Client: How can a small binder hold a site where exposed hydrophobic side chains sit among charged ones? The target is a nucleoside triphosphate pyrophosphatase from Geomicrobium.

Target: MKLILASKSPRRIQLLEEMGYEFEIRTRSVKECFDDTSSSNEKAVRLAKEKAVAQRDALKENEVILTADTIVDGGKMLGKPKTKEEAKQMLRTLSGSTHRVVTGVYIGSFLTHVQFSVETIVHFKLLTEVEVNHYTNTKEPYDKAGAYGINGYAALFIDRIEGDYYNVVGLPLSRVYKELQTFGVVPTWAQDE

Starting 63-residue minibinder: GATERQRRALERLAANGDIEDSAVPRVIRAIEQGDRRMVRIFARIIARANGLNLRELEAVLLQ

Predicted complex (target, then binder):
Amino acid sequence: MKLILASKSPRRIQLLEEMGYEFEIRTRSVKECFDDTSSSNEKAVRLAKEKAVAQRDALKENEVILTADTIVDGGKMLGKPKTKEEAKQMLRTLSGSTHRVVTGVYIGSFLTHVQFSVETIVHFKLLTEVEVNHYTNTKEPYDKAGAYGINGYAALFIDRIEGDYYNVVGLPLSRVYKELQTFGVVPTWAQDE
Amino acid sequence: GATERQRRALERLAANGDIEDSAVPRVIRAIEQGDRRMVRIFARIIARANGLNLRELEAVLLQ
Repeated sequence: MKLILASKSPRRIQLLEEMGYEFEIRTRSVKECFDDTSSSNEKAVRLAKEKAVAQRDALKENEVILTADTIVDGGKMLGKPKTKEEAKQMLRTLSGSTHRVVTGVYIGSFLTHVQFSVETIVHFKLLTEVEVNHYTNTKEPYDKAGAYGINGYAALFIDRIEGDYYNVVGLPLSRVYKELQTFGVVPTWAQDE
Repeated sequence: GATERQRRALERLAANGDIEDSAVPRVIRAIEQGDRRMVRIFARIIARANGLNLRELEAVLLQ
């Protein structure tokens, strides 16, 4: 079975490569559907599904598609900041509190699919205004939901997490590994008879 | 070719959401081509993804 990653996320690409997966990147343009009433878990799963469905009917019989979408929920959903001031406000919302990082995942072939969400709870220390100003002067906030990345400078802001660390990076690897096995996809180091 | 029993079984799976509607003709094609290895692979994926009995599904699709 051939793995198709329907994501251009550098972090998801790197995570799968580091785990020993071989895959092709294949994406299609998808219009975002409005959903004002869904929970973060439901929205993450739907967004991941929308990316997969755009390609599902064109999948070859030996192809397995993987897609994901990650939401940061700090009482409201936090997207990617468009300005430095938005980034500062997102960080102030997260400062000294807990928030949820929810990744929706879709794995499927032309035959069938599974879909699920994974949640990790992240505990931020209380941030000073100096820390917020310094961090938002870096390039890190502006391509990340919630204005931070756990595996960069914002590691210094996190007291602890409850759940899957890789889910916060961008892909819940242990659960993805389990479900990819159902579709006959394994890492190159785990190939056996 | 694919038997009427095989076609009805695939249609029931699709109606239950166990396989995609668009998959039915593609699975039928694999059966008609005599590709028993691919049909067995398909049966395994369908059964595992949906919690179905693999032996029962293989018995119908591979007869």

Consultant: It has to cover the oily surface while leaving nearby charges with partners or water. Every structure and outcome here is computed, not measured. Each mutant is compared with the baseline, the best design so far.

Client: Binder I45, in helix 3, rests against target L111 and F183. What is the impact of I45F?

Consultant: Predicted binding strength decreases sharply. No reliable bound structure emerges; the rigid ring may not fit where isoleucine does.

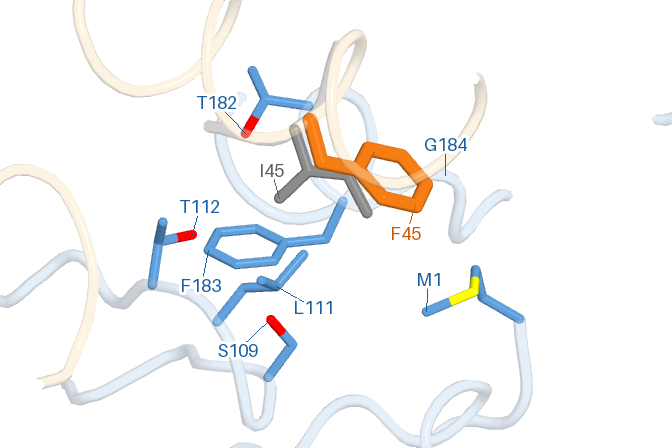
I45F near target L111 and F183, with the old side chain gray, the new one orange and target residues blue. Throughout, dashed lines are the polar contacts of just the one model drawn; a bond that most other predictions lack is treated as absent in the text.

Client: Binder R48, also in helix 3, leans on target T182. How would an R48Y mutant compare?

Consultant: Its predicted affinity is roughly unchanged. Tyrosine only grazes T182, suggesting that this contact contributes little. We keep arginine.

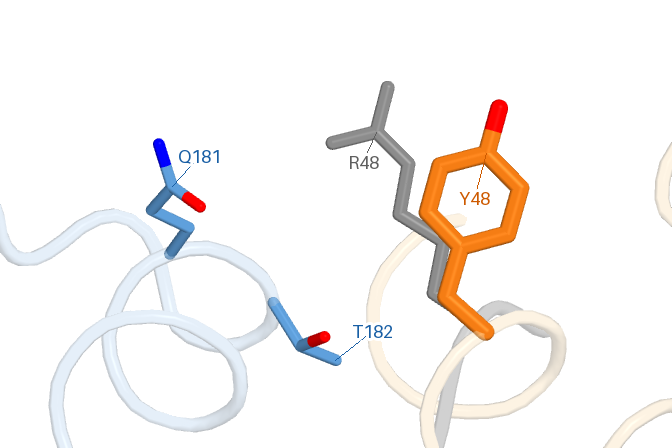
R48Y beside target Q181 and T182.

Client: In helix 2, binder A23 touches target F110 and L111, while R26 touches F110 and hydrogen-bonds to the L59 backbone. Does A23I with R26M leave binding intact?

Consultant: No, predicted binding is badly impaired, with no convincing placement. Isoleucine may crowd the target loop, and methionine cannot donate arginine's hydrogen bond; either could be responsible.

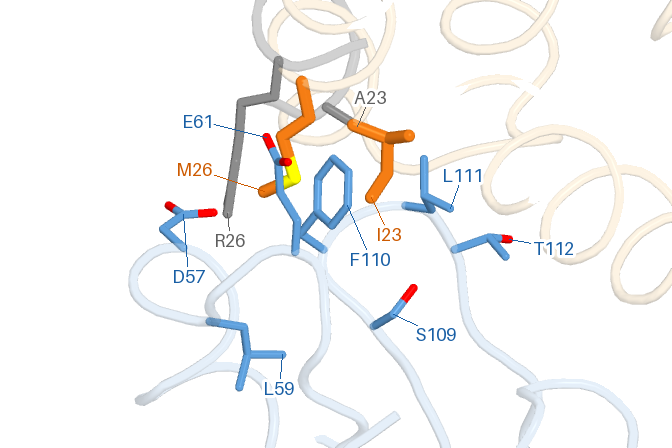
A23I and R26M near target L59, F110 and L111, laid onto the earlier design's pose.

Client: Binder F42, in helix 3, lies against target E61, F110 and L111. F42E and binding?

Consultant: The prediction is far worse, and the pose is uncertain. Glutamate probably sacrifices hydrophobic cover while bringing a like charge toward E61.

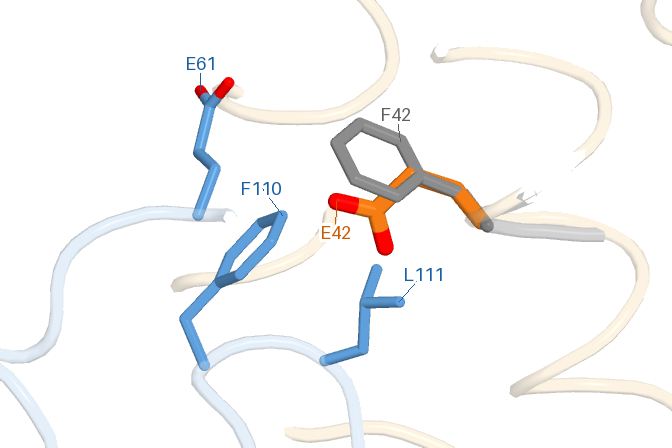
F42E near target E61, F110 and L111, laid onto the earlier design's pose.

Client: Binder A49, in helix 3, just brushes target T112, V114, T182 and F183. Should A49V keep, gain or lose binding?

Consultant: It is expected to gain. Valine settles against T112, T182 and F183, and binder I45 now reaches target M1. The added methyl groups seem to fill spare room. A49V enters the baseline.

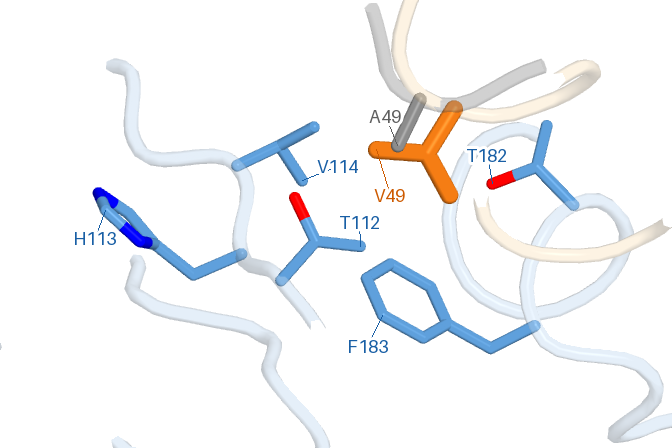
A49V among target T112, V114, T182 and F183.

Client: Binder loop residue E20 forms a salt bridge with target R56, hydrogen-bonds to H113, pairs backbones with L111 and touches T112. Is E20T, with R26K at the L59 and F110 contact, a gain, a loss or neutral?

Consultant: A large predicted loss, without a dependable pose. Threonine is short and uncharged, and lysine keeps the charge but lacks arginine's flat, multi-donor tip. Their effects cannot be separated.

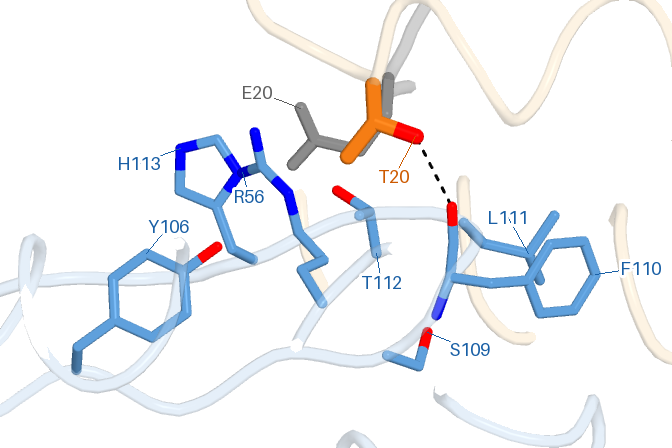
E20T near target R56, L111, T112 and H113.

Client: What is the impact of R26E with R48Q, replacing the binder arginines that meet target L59, F110 and T182?

Consultant: Modelled binding strength falls steeply, and the docking is unreliable. Since position 48 tolerates tyrosine, I suspect R26E: a carboxylate cannot donate a hydrogen bond to a backbone carbonyl.

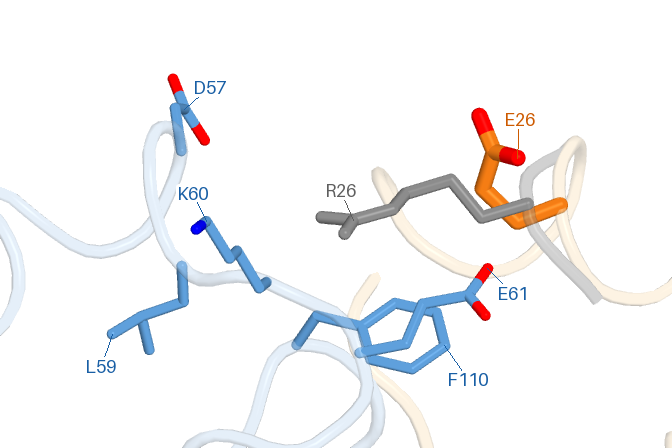
R26E near target D57, L59 and F110.

Client: Binder I46, in helix 3, contacts target L111. Imagine I46E together with R26Y, again at the L59 and F110 contact. How would affinity compare?

Consultant: It is predicted to be much lower, with no trustworthy complex. Glutamate puts charge beside a leucine, and tyrosine may miss arginine's backbone bond. Both are plausible causes.

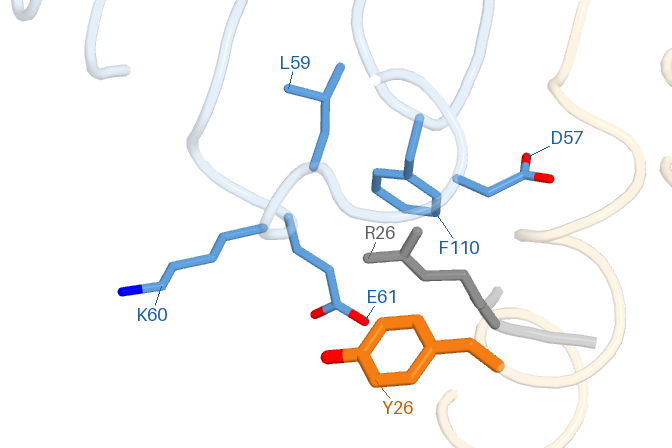
R26Y near target L59 and F110, laid onto the earlier design's pose.

Client: Does binding survive E20Q with A23I, changing the binder's partner for target R56 and its alanine against F110 and L111?

Consultant: No, it is predicted to suffer greatly, and no clear pose remains. Glutamine forfeits the salt bridge, but A23I also appears in an earlier large loss, so neither can be singled out.

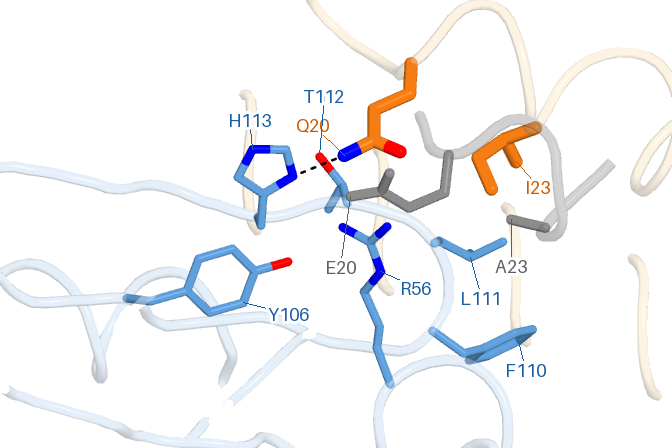
E20Q and A23I near target R56, F110, L111 and H113.

Client: Back to the binder ring against target E61, F110 and L111. F42R and binding?

Consultant: The edit impairs it in the prediction. Arginine forms a salt bridge with E61 and still touches F110 and L111, but binder I45 loses target M1 and I46 loses L111. Apparently the ring supports packing that neither charge replaces.

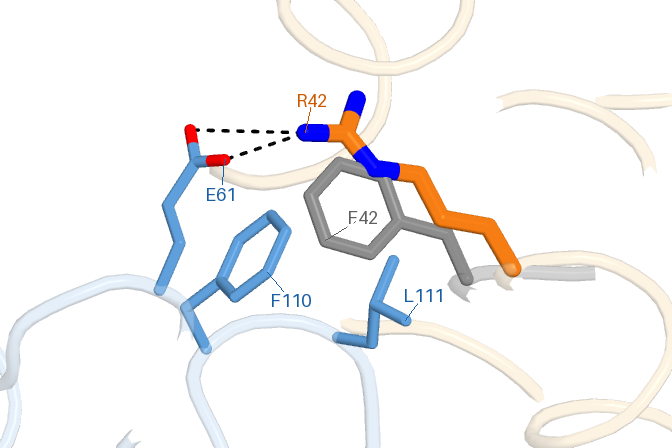
F42R beside target E61, F110 and L111.

Client: Binder loop residue I19 skims target L111 and T112, while I45 meets M1, L111 and F183. Should I19L with I45Y keep, gain or lose binding?

Consultant: It is expected to lose. Leucine engages L111, tyrosine adds S109 and T112, and binder R48 bonds to the T182 backbone. However, binder F42 leaves E61 and I46 leaves L111. Given I45F, I suspect the ring displaces its neighbours.

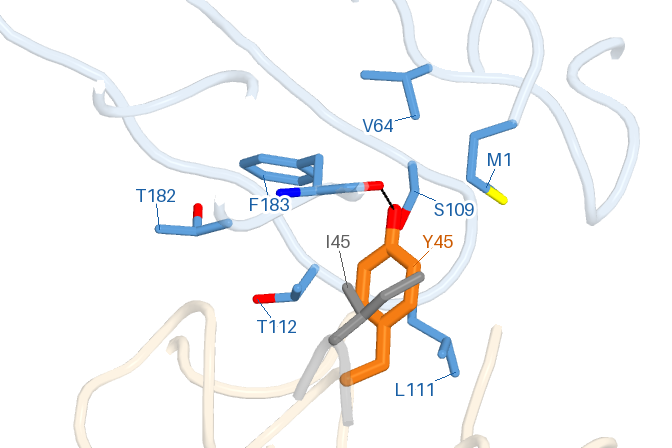
I45Y among target M1, S109, L111, T112 and F183.

Client: Binder Q33, in helix 2, has no stable target contact. How would you label Q33R with I19L, at the loop position skimming L111 and T112?

Consultant: A predicted gain. Leucine nestles against target L111, and arginine forms a salt bridge with E61, this time with binder F42 retained. Either or both may help, and both join the baseline.

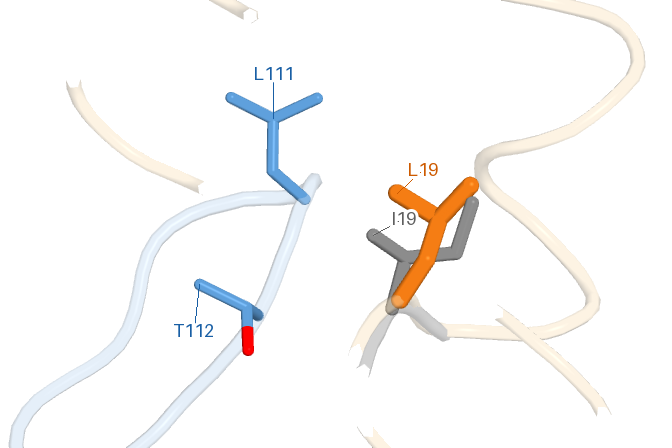
I19L beside target L111 and T112.

Client: Binder A30, in helix 2, also lacks a lasting contact. What is the impact of A30V?

Consultant: Predicted binding strength increases, so it is carried forward. Valine only grazes target E61, which hardly explains the gain.

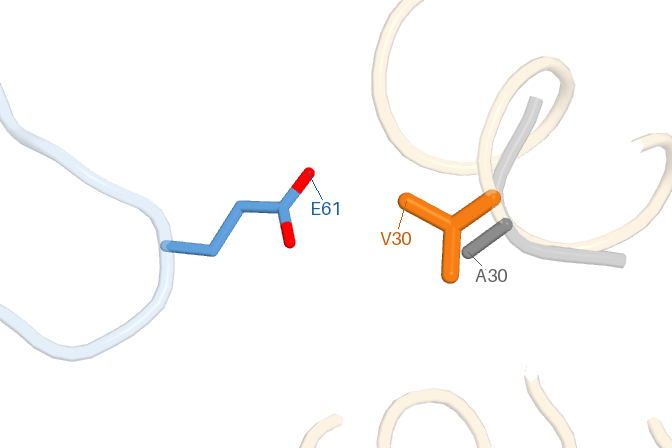
A30V near target E61.

Client: Imagine V30L, at that light E61 contact, with F42K, replacing the ring against E61, F110 and L111. How would affinity compare?

Consultant: Predicted affinity is far lower. Leucine finds no steady partner. Lysine bridges to E61 and touches F110 and L111, and binder R48 bonds to the T182 backbone. But binder R33 loses its salt bridge, V27 loses F110 and I45 loses M1. Lysine may compete for E61 while loosening the packing, though V30L could contribute.

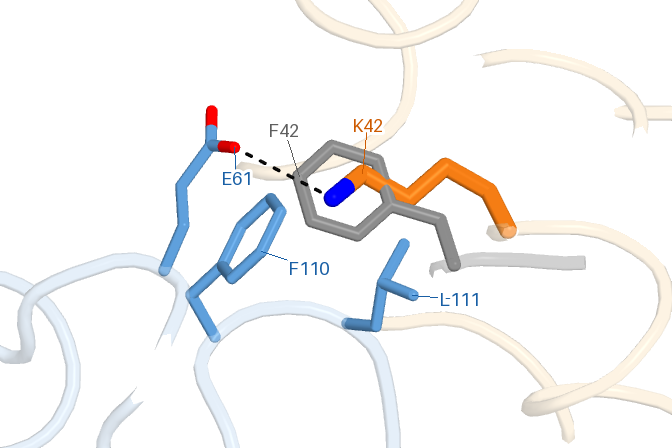
F42K beside target E61, F110 and L111.

Client: Binder loop residue D18 makes a backbone hydrogen bond to target T112. Does D18S leave binding intact?

Consultant: Yes, predicted binding is essentially untouched. Serine keeps the bond, which presumably needs only the main chain. The baseline retains aspartate.

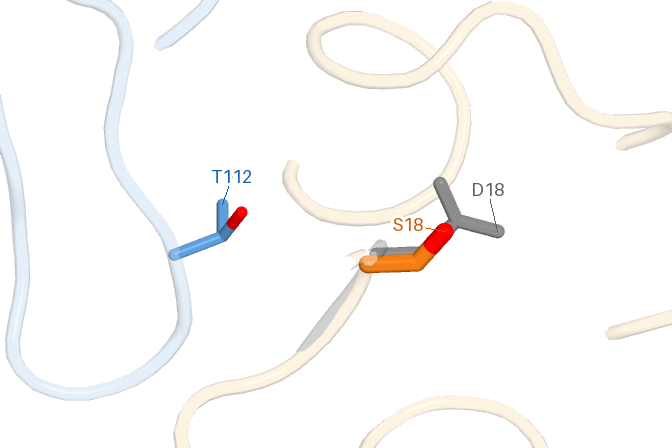
D18S beside target T112.

Client: Which design is best overall?

Consultant: The one carrying I19L, A30V, Q33R and A49V. It has a confidently modelled interface and is predicted to bind far better than the start.

Final design: GATERQRRALERLAANGDLEDSAVPRVIRVIERGDRRMVRIFARIIARVNGLNLRELEAVLLQ

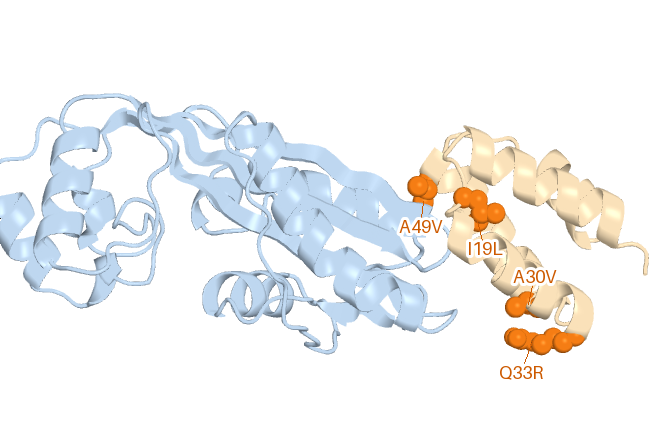
The final complex, with the target pale blue, the binder pale orange and side chains that differ from the start as orange spheres.

Client: So what does this target want from a binder?

Consultant: The predictions favor close hydrophobic cover of target F110 and L111, supplied by binder L19, A23, V27, F42, I45 and I46, with valine at 49 against target T112, T182 and F183. They also favor valine at binder position 30, for unclear reasons.

Around that core, they favor binder E20 pairing with target R56 and H113, R26 bonding to the D57 and L59 backbones, and R33 reaching E61, though these residues change only in paired edits. Binder D18 and N50 hydrogen-bond to target T112, and positions 18 and 48 each tolerate a substitution.

They argue against charge at binder position 42 and aromatic rings at 45 and, less certainly, against bulk at 23 or charge at 46. An added salt bridge appears not to repay disturbed hydrophobic packing.